Replacements in a nanobody designed against toxin ParE

The target was toxin ParE from the Terrabacteria group, possibly a single domain of it: MFIRITPLALVDLQDIKKYIFAELQNQAAAENTLRKIIAAYKKLADVPFLGSSLATKIDVPTDYRFLISGAYLIFYKIEDRYISISRIIYGKRDYAKILFGELA

The starting nanobody, numbered sequentially rather than by an antibody scheme, was: QVQLQESGGGLVQAGGSLRLSCAASGHTSSNFTMGWFRQAPGKEREFVGAISVAISLTSYADSVKDRFTISRDNAKNTVYLEMNNLKPEDTAVYYCAAEGAYAGLELRPEEVDYWGQGTQVTVSS

All structures and binding effects here were predicted, not measured, and may be mistaken.

Looking at the first mutant, S56→E/E111→R, the predicted binding verdict was favorable. In CDR2, S56 had made a backbone hydrogen bond with target K17, whereas glutamate only grazed K17 and E31. In CDR3, E111 gave up a salt bridge to target K42, and the arginine lay against target F2, an aromatic partner suited to its long, flat-ended side chain. Binder E106 traded its backbone hydrogen bond with K42 for a salt bridge, so that lysine remained paired. Both replacements were carried into the incumbent, the best design to that point.

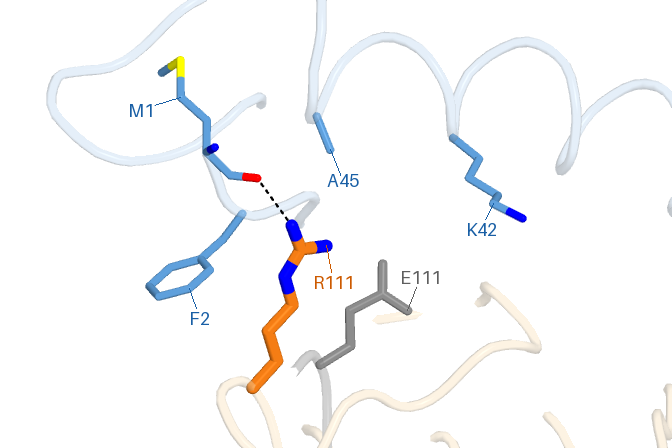
Binder E111→R beside target M1, F2, K42 and A45, with the old side chain gray, the new one orange and target residues blue. Dashes in these pictures mark polar contacts in a single prediction; the description keeps to bonds found in a majority of the models.

Under N31→V/A101→R, predicted affinity fell sharply. N31 in CDR1 had brushed target L10, and valine made no lasting contact. A101 in CDR3 had formed a backbone-to-backbone hydrogen bond with I5 on a target strand. Arginine lost this bond and brought its positive charge close to target R4, a likely repulsion. New packing of binder F32 on target I5 and L10 did not compensate, and the incumbent stood.

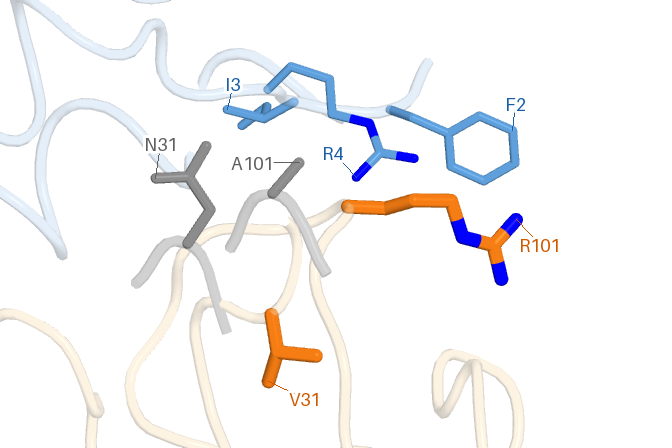
Binder A101→R and N31→V, with the old binder laid onto the new pose and target F2, I3 and R4 drawn.

Model output for I55→V/A101→G indicated impaired binding, and neither replacement was kept. At CDR2 position 55, valine preserved the packing on target L13, Q14 and L34 and the backbone hydrogen bond to K17. Glycine at 101 lost the bond to target I5, perhaps because its flexibility loosened the loop.

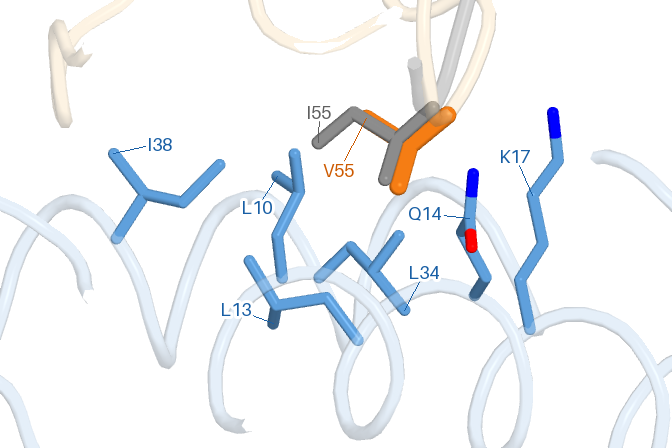
Binder I55→V among target L10, L13, Q14, K17, L34 and I38.

For Y102→R/A103→P, the computed verdict was strongly unfavorable. In the incumbent's CDR3, Y102 lightly touched target I3 and I5, and A103 packed on I5. The mutant could not be placed reliably, so its contacts were unknown. A charge beside these nonpolar residues, or proline's constraint on the backbone, could have been responsible. It was discarded.

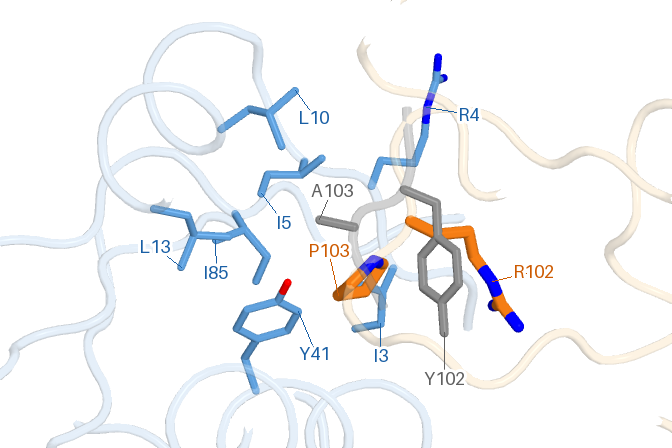
Binder A103→P and Y102→R laid onto the incumbent's pose, near target I3, I5 and Y41.

Under N31→W/L57→P, expected affinity dropped steeply, leaving the incumbent in place. L57 in CDR2 had rested on the helical target residues E31, L34 and R35, while N31 had only skimmed L10. No dependable pose emerged. Proline would shorten the leucine's reach and restrict its loop, although the bulky tryptophan might also have interfered.

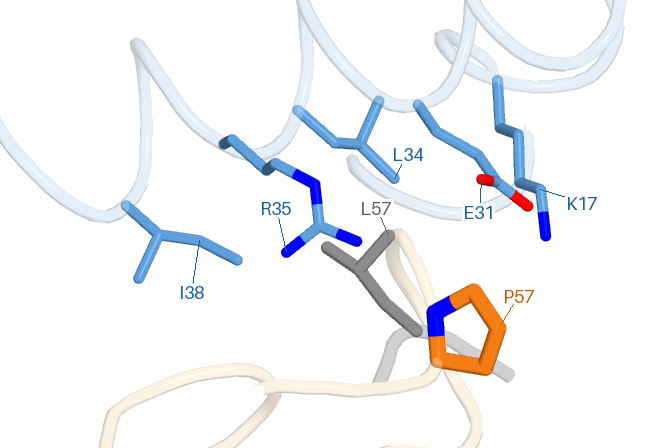
Binder L57→P laid onto the incumbent's pose, near target E31, L34 and R35.

The model reported weaker binding for Y102→D/R111→K, which was not retained. Lysine still packed on target F2, as arginine had. Aspartate kept only the tyrosine's faint contact with target I5, a poor neighbor for a charge, and the salt bridge from binder E106 to target K42 disappeared. Either change could have contributed.

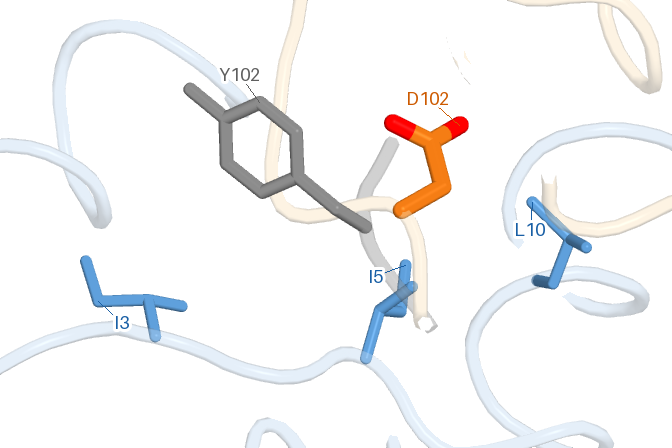
Binder Y102→D near target I3, I5 and L10.

Looking at L57→A/E106→K, the predicted verdict was heavily negative, and the mutant was set aside. Alanine removed most of the side chain that had covered target E31, L34 and R35, while lysine reversed the charge that had paired with target K42. Both were plausible liabilities, but the pose was too uncertain to confirm either.

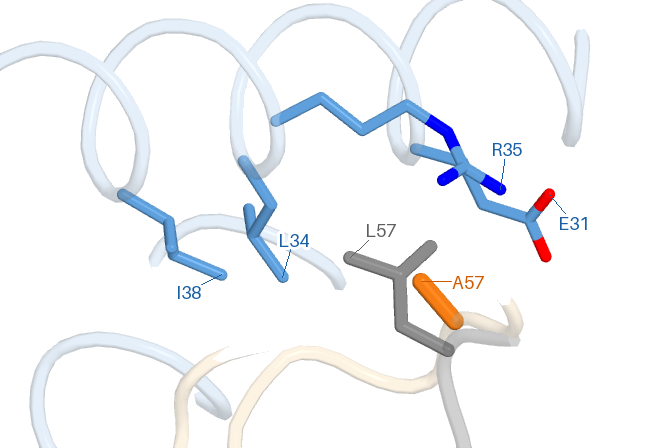
Binder L57→A laid onto the incumbent's pose, near target E31, L34, R35 and I38.

Under S52→I/A103→G, predicted affinity rose substantially. S52 in CDR2 had no persistent target contact, whereas isoleucine just reached the nonpolar target residues L10 and I38. Position 103 exchanged packing on target I5 for a backbone hydrogen bond to Y41. Lacking a side chain, glycine may have let the loop approach closely enough to make that bond. The pair joined the incumbent, with their separate contributions unresolved.

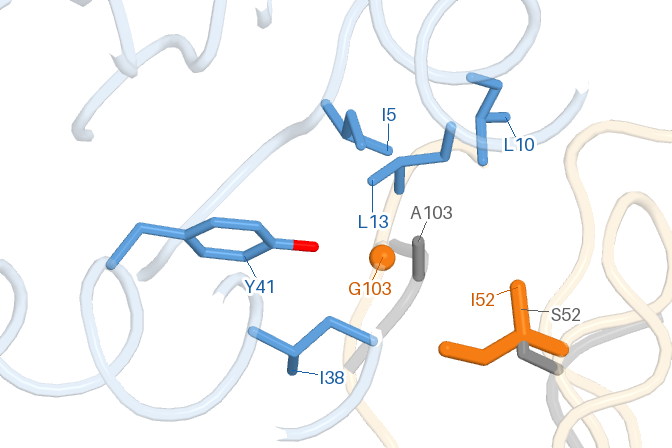
Binder A103→G and S52→I with target I5, L10, L13, I38 and Y41.

Model output for A54→F/Y102→N showed improved binding. A54 in CDR2 had packed on target Q14 and bonded to it through the backbone. Phenylalanine gave up that bond but spread across L10, V11 and Q14, a largely nonpolar helix surface suited to a broad ring. Asparagine at 102 replaced the tyrosine's glancing contacts on target I3, R4 and I5 with a backbone hydrogen bond to K42. Binder A101 also gained packing on target R4, while binder I55 withdrew from L34. This mutant became the incumbent.

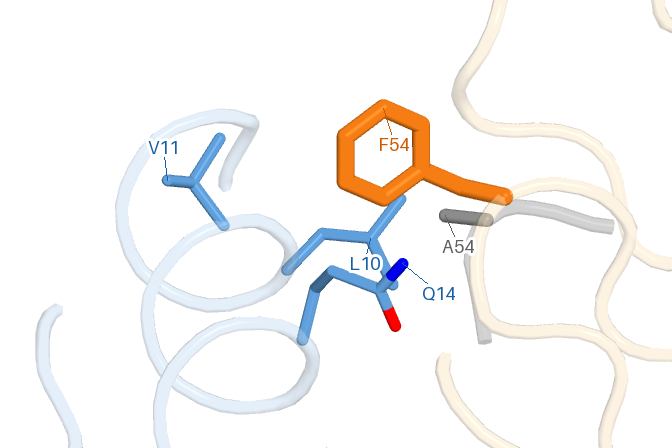
Binder A54→F against target L10, V11 and Q14.

For A101→L/G103→V, the modelled verdict was decidedly unfavorable. Leucine lost alanine's packing on target R4 and its backbone bond to I5, and valine lost glycine's bond to Y41. Both were left with marginal contacts, suggesting that larger side chains held CDR3 away from the target. Binder F54 gained a backbone hydrogen bond to target Q14, but the incumbent was unchanged.

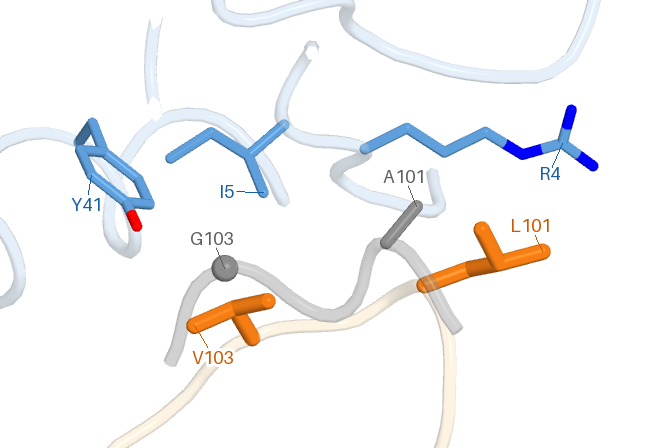
Binder A101→L and G103→V beside target R4, I5 and Y41.

Under L57→H/S59→E, computed affinity declined greatly, and no credible pose was found. L57 had packed on target E31 and R35, and its CDR2 neighbor S59 had grazed R35. Glutamate might have been expected to pair with that arginine, but any such benefit was not evident. Like proline and alanine, histidine may have been a poor substitute for leucine's flexible hydrocarbon surface. Neither replacement was adopted.

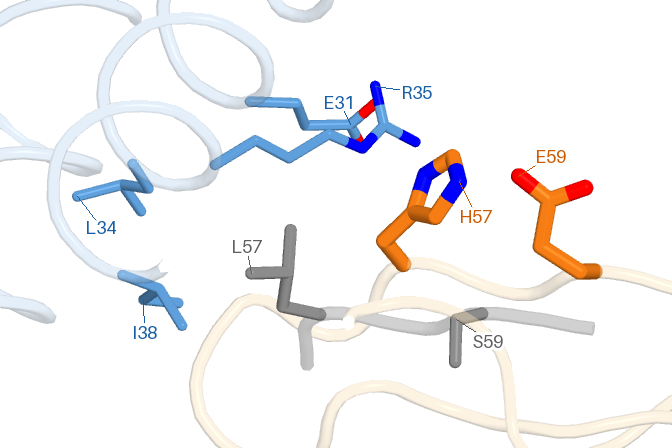
Binder L57→H and S59→E laid onto the incumbent's pose, near target E31, L34, R35 and I38.

The model gave much weaker binding for A101→I/R111→I, which was dropped. Like leucine, isoleucine at 101 forfeited the packing on target R4 and the backbone bond to I5. At 111, isoleucine no longer held target F2, which the longer arginine and lysine had both reached. Added packing of binder L57 on target L34 did not offset these losses.

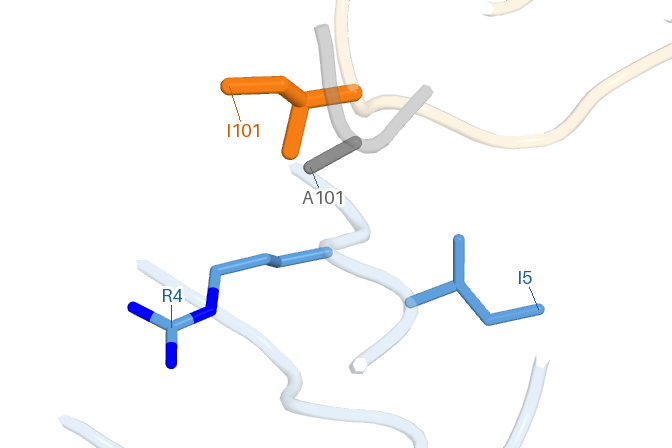
Binder A101→I beside target R4 and I5.

Looking at F54→A/N102→F, the predicted verdict was markedly adverse. Restoring alanine recovered the backbone bond to target Q14 and kept contact with L10, but gave up packing on V11 and Q14. Phenylalanine at 102 packed on target I5 instead of bonding to K42, and binder G103 lost its bond to Y41, suggesting that the ring had displaced the loop. Although binder I55 regained target L34, the incumbent remained.

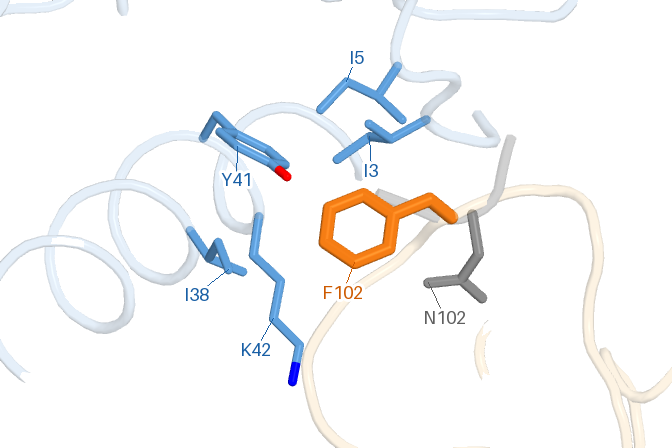
Binder N102→F with target I3, I5, I38, Y41 and K42.

Under N31→Q/I55→S, expected affinity went down considerably, and the pose became unreliable. In the incumbent, N31 now hydrogen-bonded to the backbone of target I5 and packed on L10, an arrangement the longer glutamine might not reproduce. Serine stripped away the hydrocarbon with which I55 had packed on target L13 and Q14. The mutant was abandoned.

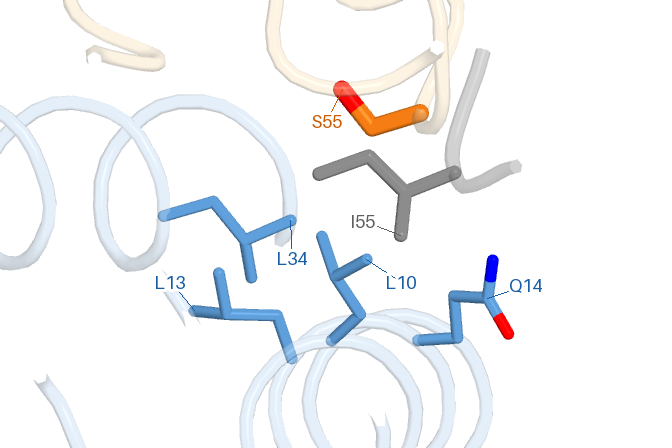
Binder I55→S laid onto the incumbent's pose, near target L10, L13, Q14 and L34.

Model output for E56→D/T58→V pointed to reduced binding, so the incumbent was kept. Aspartate brushed target K17 and E31 as glutamate had, and valine at CDR2 position 58 retained threonine's backbone hydrogen bond to target R35. Binder F54 even gained a backbone bond to target Q14. The contacts did not explain the decline.

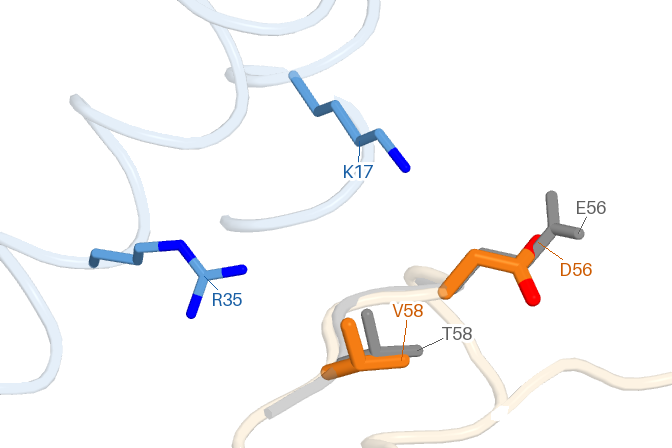
Binder E56→D and T58→V beside target K17 and R35.

For I55→T/A101→V, the computed verdict was very unfavorable, with no trustworthy pose, and neither replacement was carried forward. Threonine introduced a hydroxyl where isoleucine had packed on target L13 and Q14. Valine added branching where alanine had fitted against target R4 and bonded to I5. Either could have unsettled the interface.

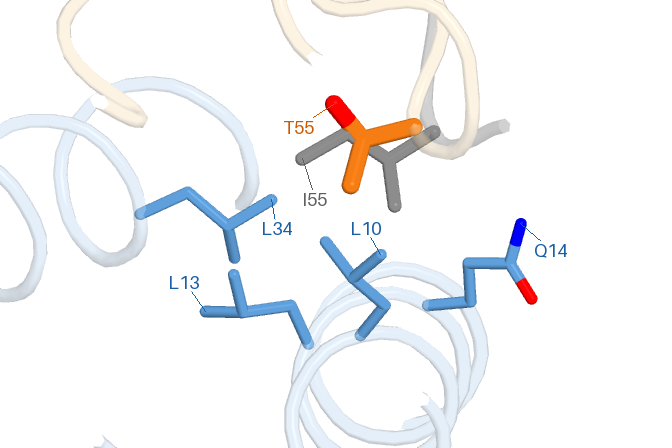
Binder I55→T laid onto the incumbent's pose, near target L10, L13, Q14 and L34.

The best design overall carried S52→I/A54→F/S56→E/Y102→N/A103→G/E111→R, had a confidently modelled interface and was predicted to bind far better than the starting nanobody: QVQLQESGGGLVQAGGSLRLSCAASGHTSSNFTMGWFRQAPGKEREFVGAIIVFIELTSYADSVKDRFTISRDNAKNTVYLEMNNLKPEDTAVYYCAAEGANGGLELRPERVDYWGQGTQVTVSS

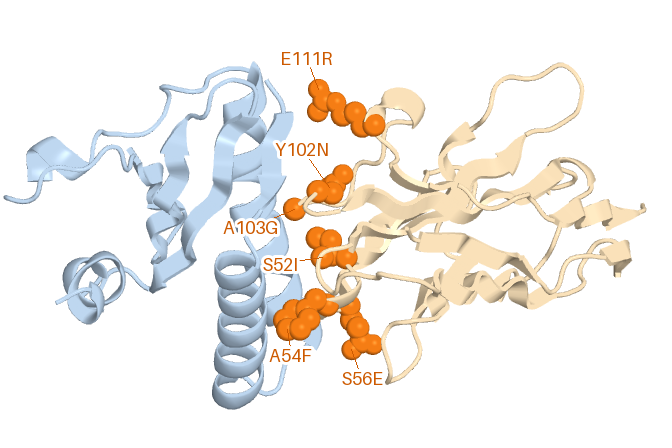
The final complex, with the target pale blue, the binder pale orange and side chains differing from the start as orange spheres.

Because replacements came in pairs, preferences at single positions remained inferences. Against the target's helices, the predictions favored nonpolar CDR2 side chains: a broad ring at 54 over L10, V11 and Q14, isoleucine at 55 on L13 and Q14, leucine at 57 on E31 and R35, and possibly isoleucine at 52. Backbone hydrogen bonds from binder I55 and T58 to target K17 and R35 accompanied this packing. In CDR3 they favored compact residues that allowed backbone bonding, with alanine at 101 meeting target I5, neutral asparagine at 102 meeting K42 and glycine at 103 meeting Y41. They also favored a long side chain at 111 to reach target F2, and keeping binder N31 against target I5 and L10. Changes to avoid, on these predictions, were smaller or polar residues at 55 and 57, any departure from alanine at 101, charge or a large ring at 102, bulk at 103, and positive charge facing target R4 or K42.